Shaping a nanobody against the designed protein apx1049

The starting design is a 122-residue nanobody that rests all three of its binding loops, CDR1, CDR2 and CDR3, on apx1049, a de novo designed apixaban-binding protein. The structures here are models, so every effect on binding is a prediction rather than a measurement.

Target sequence: SGGSSARIAKAKKLIYKLEKLWNARDNDGILKLFKDDAVFNLNGVPYKGKEAIKKVLESAPKAKYKITKIDIKIVGNEIIVNVDVLATGPSGFTLKVKSTITFDEDMKITSYEVNLEGS

Starting nanobody: QVQLQESGGGLVQAGGSLRLSCAKSGRNFVFLNVGWFRQAPGKEREFVAAIELFYDTTNYADSVKGRFTILRDKGMNTAYLQMNSLEPEDTAVYYCAAGFFSSRNEEEFPFWGQGTQVTVSS

This is the structural model for those sequences.
Amino acid sequence: SGGSSARIAKAKKLIYKLEKLWNARDNDGILKLFKDDAVFNLNGVPYKGKEAIKKVLESAPKAKYKITKIDIKIVGNEIIVNVDVLATGPSGFTLKVKSTITFDEDMKITSYEVNLEGS
Amino acid sequence: QVQLQESGGGLVQAGGSLRLSCAKSGRNFVFLNVGWFRQAPGKEREFVAAIELFYDTTNYADSVKGRFTILRDKGMNTAYLQMNSLEPEDTAVYYCAAGFFSSRNEEEFPFWGQGTQVTVSS
């Protein structure tokens, strides 16, 4: 339906906004996209709520991020986005980052899973 | 799930050397920071050394600087702790730990091995 198409387009726009915010190290901008009780999960370790998520963002190493794949699906009132990202560190080391981001009906992030994978 | 497993512990005379290894098994997760901690009987667990991925930097407790070296393999699937010039005060259970952020604080390491005993006799 038109509502579904509009929500998919908005989700895609938000994913590219996230890429820009991560690369700019704009942690406040990133946090505004989260629901208050959202969970950020890093390699299976949950960080619950904006205070915990803020500390994770502040501690994250500086890297350059580039989206390599986006897959968006609607599940009930939620939108689930699988995002593949290439992260490049200051030493030139690259790392594949697989993310699953869930948006609620208000287009706020409720869950942000990040898996750091080896080759 | 991810498991960390230490190996290489044992009994050594003062002045000797040991190399500890930390192997990762289970899910193919990459850790951005790998460290070693130790706990002597009746003492609190203390930081020994850590190495991190993106900055390729090392940190050492003052008590081991110049004697211990932390190393990592390609791909960060395992780490080593080379311990030279061992002293009886180095006797402890040594733990491998892994996490995501540069830190000396054990709270910042969500993954831990079971530990390996190192005993340095006089």

Numbering runs sequentially along each chain, without an antibody scheme. CDR1 lies along the target's Asn43 and Asn115 to Glu117, CDR2 covers its Pro61, Pro90 and Phe93, and CDR3 reaches from its Leu42 and Val45 to the helix bearing Val56. Every replacement is in the nanobody. Each variant is built on and compared with the reference, the best design so far.

What comes of changing asparagine 28 to threonine, phenylalanine 29 to asparagine and phenylalanine 100 to leucine? Asn28 grazes the target's tail, Phe29 meets its Asn43 and Asn115, and Phe100 its Leu42, Asn43, Val45 and Leu116. The variant ranks far lower, with no reliable placement on the target. Losing two rings around target Asn43 may remove too much contact surface.

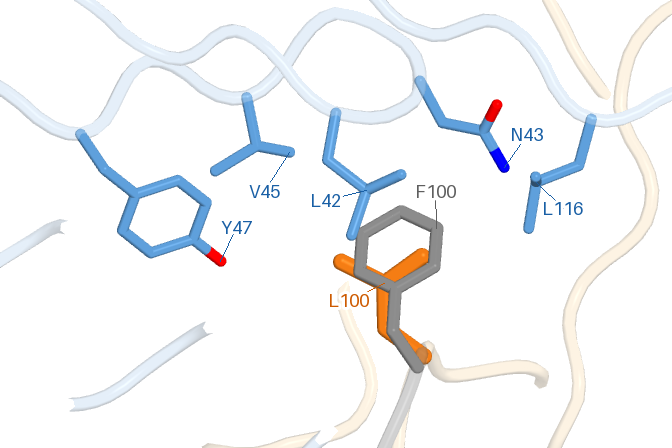
Phenylalanine 100 to leucine, with the old side chain gray, the new one orange, and target residues including Leu42, Asn43 and Val45 blue. Dashes in these pictures mark polar contacts in a single prediction; the discussion ignores those that don't recur across predictions.

How about phenylalanine 29 to tyrosine with phenylalanine 111 to tyrosine? The first lies against target Asn43 and Asn115, the second, in CDR3, against Val45. This variant ranks higher and becomes the reference. Both rings keep their partners, Tyr111 adds a hydrogen bond to the backbone of target Asn43, and the binder's Met76 reaches target Phe93. Adding hydroxyls while preserving the rings plausibly suits this partly polar patch.

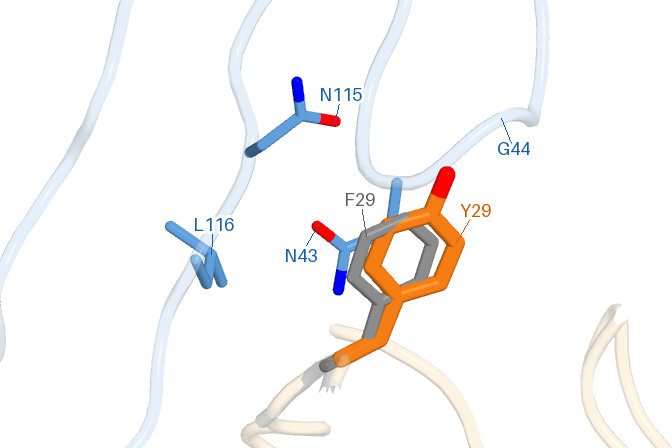
Phenylalanine 29 to tyrosine, beside target Asn43 and Asn115.

What follows from tyrosine 29 to glycine, phenylalanine 31 to proline and tyrosine 111 to phenylalanine? All three touch target Asn43, Phe31 only lightly. The result ranks far lower, and its position is uncertain. Glycine and proline may disturb CDR1's shape, while Phe111 lacks the bonding hydroxyl.

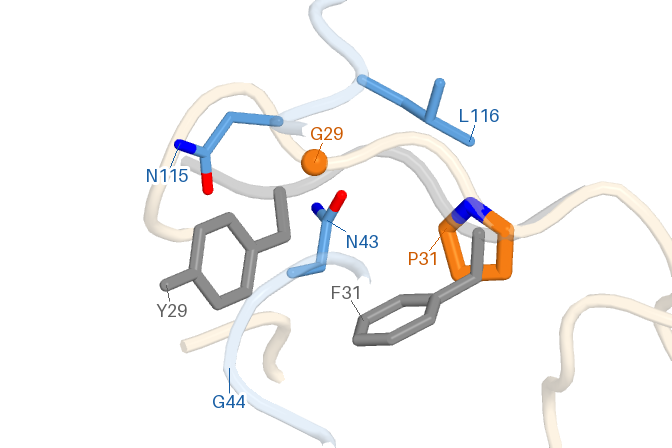
Tyrosine 29 to glycine and phenylalanine 31 to proline, near target Asn43 and Asn115.

And asparagine 28 to histidine, leucine 32 to tyrosine and proline 110 to glycine? Asn28 skims the target's tail, Leu32 contacts its Pro61 and Leu116, and Pro110 its Val45. The variant ranks far lower, without a dependable bound structure. Tyrosine could crowd the space that leucine fills, and glycine could loosen CDR3.

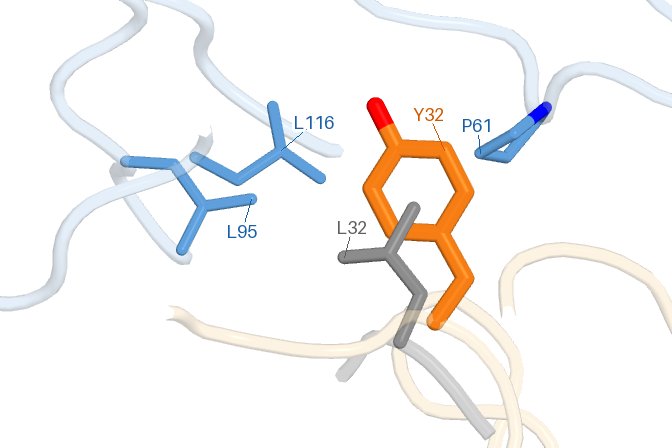
Leucine 32 to tyrosine, among target Pro61, Leu95 and Leu116.

What happens with phenylalanine 54 to methionine, tyrosine 55 to methionine and phenylalanine 101 to glutamine? The two CDR2 rings cover target Pro61 and Pro90, Phe54 also meets Phe93, and Tyr55 hydrogen-bonds to the Lys62 backbone. Phe101 touches target Val56 and Ser59. The variant ranks lower. Gln101 gains hydrogen bonds to target Tyr47 and Ser59, but CDR2's bonds to target Lys62 and Ser91 disappear. Flexible methionines probably fit the prolines less well than flat rings do.

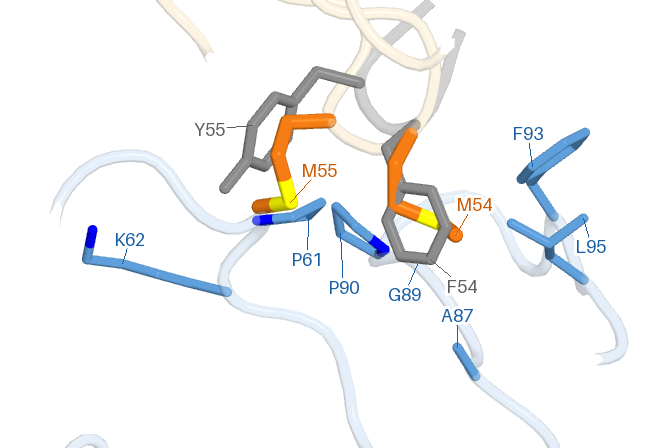
Phenylalanine 54 and tyrosine 55 each to methionine, near target Pro61, Pro90 and Phe93.

How do tyrosine 29 to alanine, valine 30 to serine and glutamate 52 to tryptophan fare? Tyr29 rests on target Asn43 and Asn115, Val30 on Leu95, Leu116 and Glu117, and Glu52 has no stable partner. Together they rank far lower. Trp52 reaches target Pro61 and Ser30 bonds to the Gly118 backbone, but Ala29 makes scant contact and Ser30 leaves target Leu95. The thinner packing under CDR1 likely outweighs the gains.

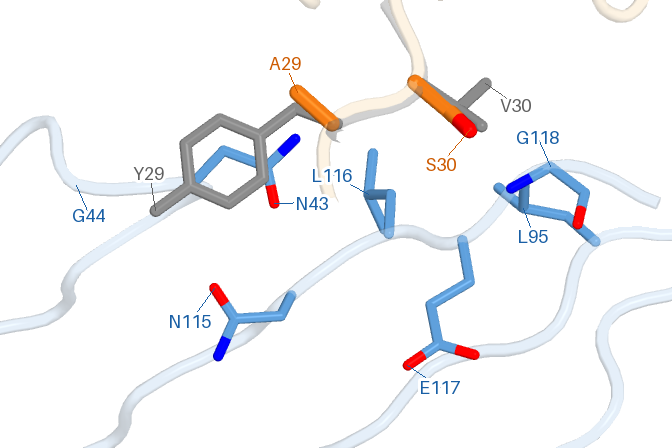
Valine 30 to serine and tyrosine 29 to alanine, near target Asn43, Leu95 and Leu116.

What about phenylalanine 31 to leucine, phenylalanine 54 to methionine and tyrosine 55 to tryptophan? Phe31 brushes target Asn43, while the other two sit over its Pro61 and Pro90. This combination ranks far lower and finds no convincing placement. Tryptophan is aromatic, but may be unable to reproduce tyrosine's bond to target Lys62.

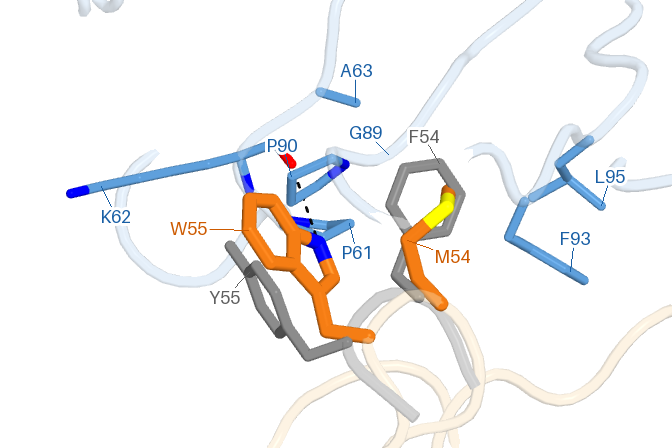
Phenylalanine 54 to methionine and tyrosine 55 to tryptophan, near target Pro61, Lys62 and Phe93.

Where do leucine 53 to tyrosine, phenylalanine 54 to leucine and tyrosine 55 to arginine lead? Leu53 touches target Phe93, next to the two rings covering the prolines. The variant ranks far lower, with its docking unresolved. A ring at 53 apparently cannot make up for those removed, and arginine brings charge to a largely nonpolar surface.

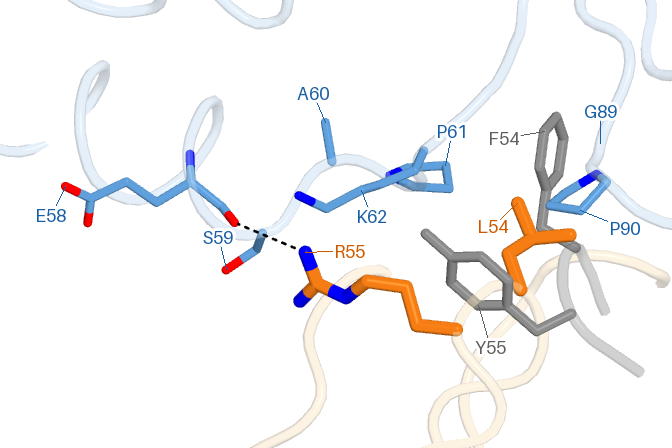
Phenylalanine 54 to leucine and tyrosine 55 to arginine, near target Pro61, Lys62 and Pro90.

What is the effect of tyrosine 29 to histidine, leucine 32 to glutamate and tyrosine 55 to phenylalanine? Their main target partners are, respectively, Asn43 and Asn115, Pro61 and Leu116, and both prolines plus the Lys62 backbone. The design ranks far lower, and no trustworthy complex emerges. Burying glutamate against nonpolar residues is probably costly, and Phe55 has no hydroxyl to offer.

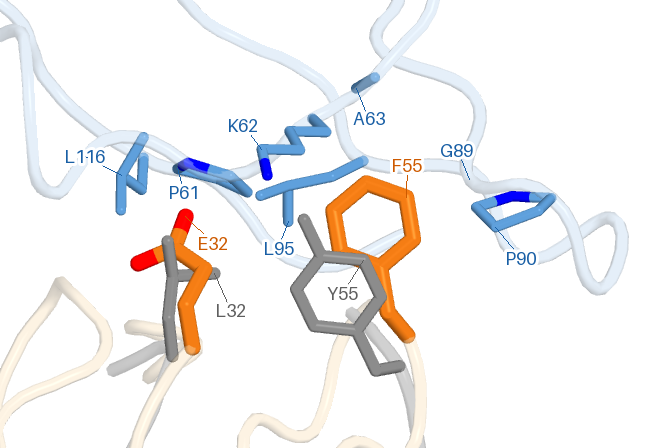
Tyrosine 55 to phenylalanine and leucine 32 to glutamate, near target Pro61, Lys62 and Leu116.

How does the design respond to glutamate 52 to arginine, phenylalanine 100 to tyrosine and phenylalanine 101 to leucine? Glu52 lacks a lasting contact, Phe100 lies on target Leu42, Asn43 and Val45, and Phe101 on Val56 and Ser59. The variant ranks higher, and all three replacements enter the reference. Tyr100 hydrogen-bonds to target Asn43, Leu101 settles against Tyr47, Lys55 and Val56, and Arg52 only skims Glu58 to Pro61. In CDR1, Arg27 gains a salt bridge to target Glu117 and Asn28 a backbone bond to Gly118. These gains seem to outweigh a few lost contacts, though no single replacement can be credited.

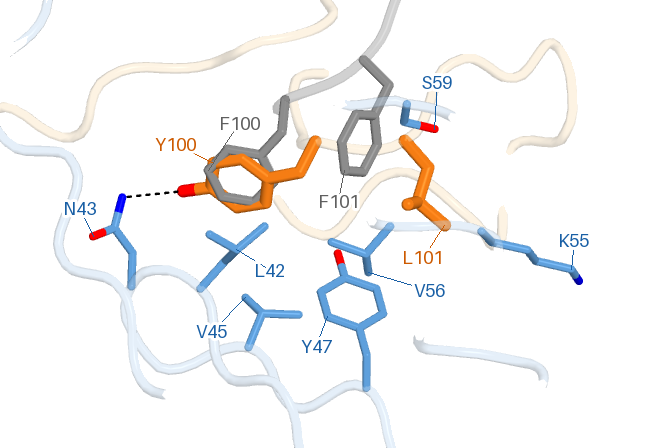
Phenylalanine 100 to tyrosine and phenylalanine 101 to leucine, near target Asn43, Tyr47 and Val56.

What do tyrosine 29 to isoleucine and serine 102 to lysine do? Tyr29 now touches target Asn43 and Glu117, and Ser102 bonds through its backbone to Ser59. The variant ranks about level, so the reference stands. Lys102 keeps that bond, which needs no particular side chain. Ile29 retains only target Asn43, a loss perhaps offset by a new salt bridge from the binder's Glu108 to target Lys55.

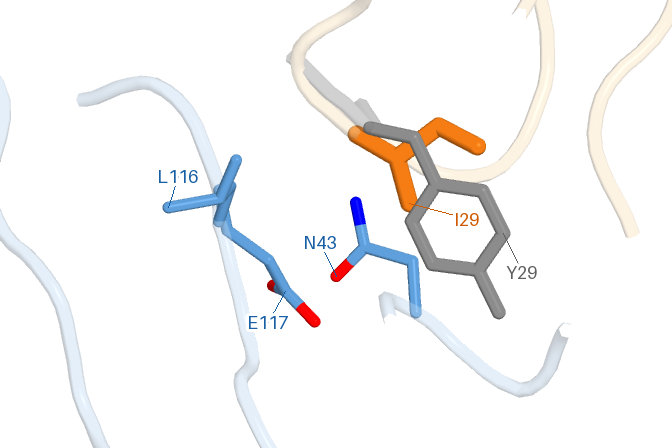
Tyrosine 29 to isoleucine, beside target Asn43, Leu116 and Glu117.

And tyrosine 29 to valine, tyrosine 100 to phenylalanine and proline 110 to leucine? Both tyrosines contact target Asn43, and Pro110 meets Val45. This set ranks far lower. Leu110 still reaches Val45, but Phe100 loses the hydrogen bond to Asn43, and Val29 no longer touches Glu117. CDR1 also gives up its salt bridge and backbone bonds to the target's tail, suggesting a poorly seated loop.

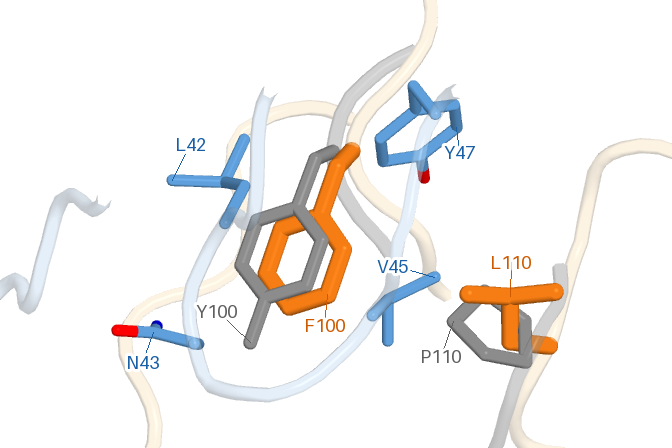
Tyrosine 100 to phenylalanine and proline 110 to leucine, near target Leu42, Asn43 and Val45.

What results from tyrosine 100 to phenylalanine, proline 110 to isoleucine and tyrosine 111 to phenylalanine? Tyr100 bonds to target Asn43, Pro110 rests on Val45, and Tyr111 now only brushes both. The variant ranks far lower. Positions 100 and 110 keep their packing, but the hydrogen bond goes and Phe111 has no consistent contact. The missing hydroxyls or proline's lost rigidity may matter, though these small contact changes hardly explain so large a fall.

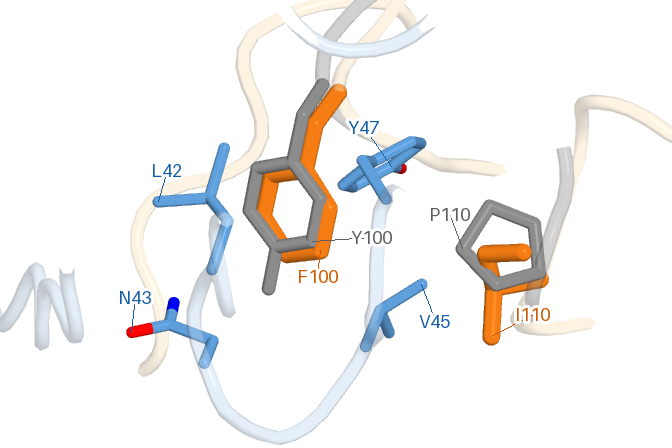
Tyrosine 100 to phenylalanine and proline 110 to isoleucine, near target Asn43 and Val45.

How about asparagine 28 to histidine, tyrosine 29 to histidine and leucine 101 to proline? Asn28 holds target Gly118, Tyr29 meets Asn43 and Glu117, and Leu101 lies on Tyr47, Lys55 and Val56. The variant ranks far lower and cannot be placed with confidence. Proline may bend CDR3 while giving up leucine's reach.

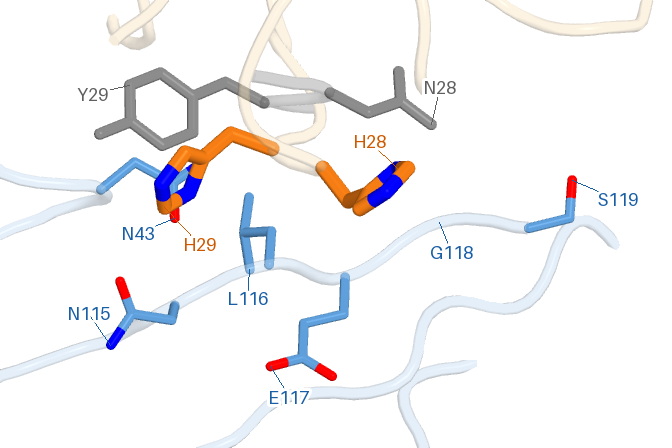
Tyrosine 29 and asparagine 28 each to histidine, near target Asn43, Glu117 and Gly118.

What happens with arginine 27 to asparagine, tyrosine 29 to threonine and valine 30 to phenylalanine? All three touch target Glu117, and Val30 also pairs with the Leu116 backbone. The design ranks far lower. Asn27 loses the salt bridge, Thr29 just grazes target Asn43, and Phe30 meets Phe93, Leu95 and Gly118 without the backbone bond. The ring may be too bulky to let the chains lie close.

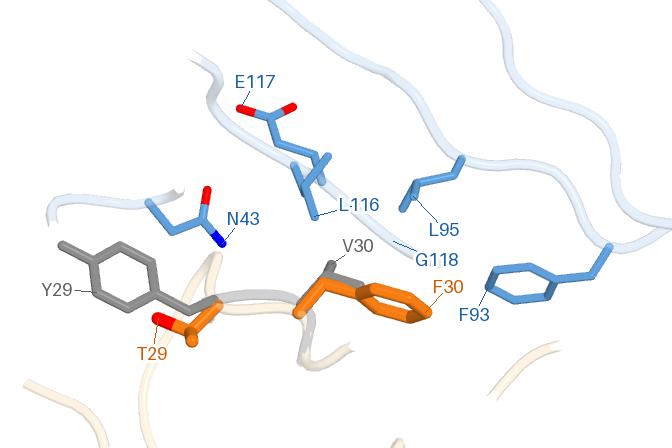
Valine 30 to phenylalanine and tyrosine 29 to threonine, near target Asn43, Leu95 and Leu116.

Where do arginine 52 to methionine, tyrosine 100 to phenylalanine and leucine 101 to phenylalanine leave the design? Arg52 lightly touches target Glu58 to Pro61, Tyr100 bonds to Asn43, and Leu101 meets Tyr47, Lys55 and Val56. It ranks far lower. Met52 packs against target Pro61, but Phe100 lacks the bond, Phe101 leaves Tyr47 and Lys55, and CDR1's salt bridge and Gly118 bond vanish. Extra nonpolar contact seems a poor substitute for these polar links.

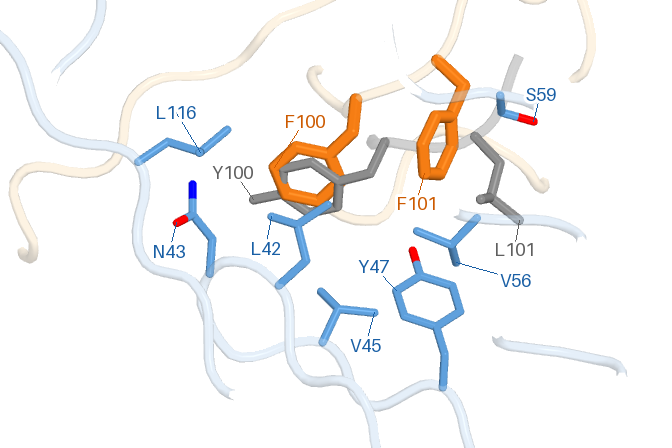
Tyrosine 100 and leucine 101 each to phenylalanine, near target Asn43, Tyr47 and Val56.

What comes of arginine 27 to glycine with tyrosine 29 to methionine? Arg27 pairs with target Glu117, and Tyr29 touches both it and Asn43. The pair ranks far lower. Gly27 has no stable contact, Met29 keeps only Asn43, and the backbone bonds to target Leu116 and Gly118 are lost. Since the isoleucine variant holds level with the same lone contact at 29, losing arginine is the likelier cause.

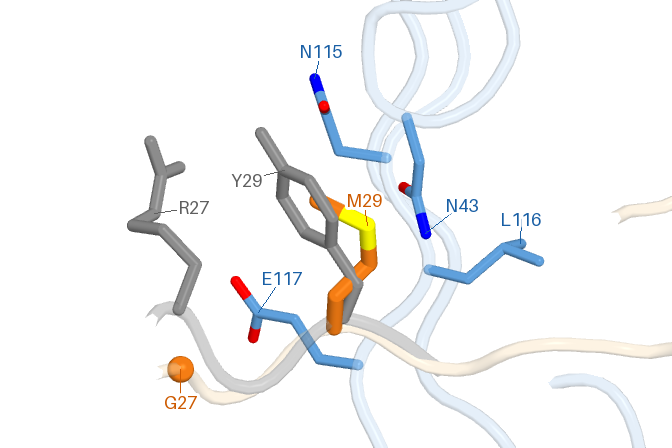
Tyrosine 29 to methionine and arginine 27 to glycine, near target Asn43 and Glu117.

And tyrosine 29 to phenylalanine with glutamate 108 to isoleucine? Tyr29 lies on target Asn43 and Glu117, while Glu108 in CDR3 just reaches Lys55. The variant ranks far lower, with no settled position. Removing a negative charge near that lysine could hurt, but the contacts offer little explanation.

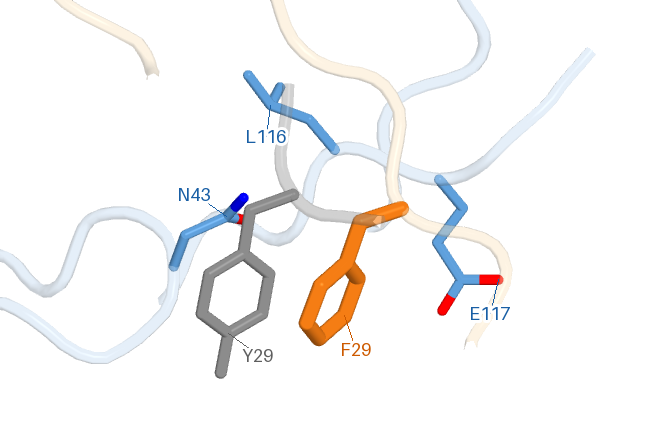
Tyrosine 29 to phenylalanine, beside target Asn43, Leu116 and Glu117.

The best design overall carries Tyr29, Arg52, Tyr100, Leu101 and Tyr111. It ranks far higher than the start, and its interface is predicted with confidence.

Final nanobody: QVQLQESGGGLVQAGGSLRLSCAKSGRNYVFLNVGWFRQAPGKEREFVAAIRLFYDTTNYADSVKGRFTILRDKGMNTAYLQMNSLEPEDTAVYYCAAGYLSSRNEEEFPYWGQGTQVTVSS

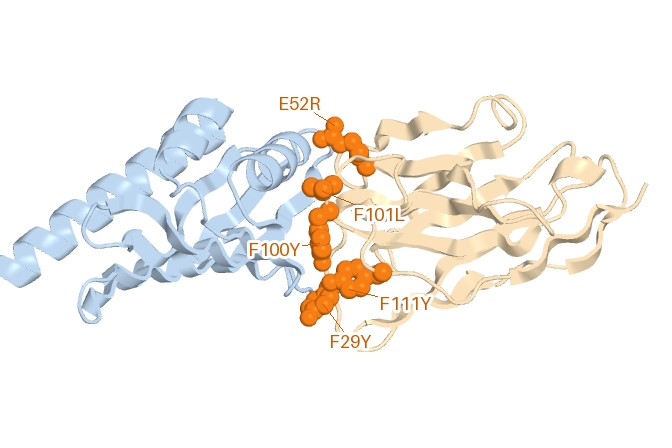
The whole final complex, with the target pale blue, the binder pale orange and side chains that differ from the start as orange spheres.

What does this target want from a binder? Because replacements come in groups, each preference is an inference. In CDR1, the predictions favor a positive Arg27 facing target Glu117, backbone bonds from positions 28 and 30 to the target's tail, and compact nonpolar side chains at 30 and 32 against its Leu116. Position 29 suits tyrosine, though isoleucine is tolerated alongside Lys102. In CDR2, they favor the rings of Phe54 and Tyr55 over target Pro61, Phe93 and Pro90, with the hydroxyl available to the Lys62 backbone. In CDR3, they favor Tyr100 bonding to target Asn43, Leu101 against Tyr47 and Val56, and Pro110 on Val45, with Arg52 and Tyr111 retained at the edges of the interface.

The predictions argue against tiny side chains at 29, bulk at 30 or 32, charge on the nonpolar patches, new glycines or prolines in the loops, and removing the CDR2 rings or the tyrosine hydroxyls at 55 and 100.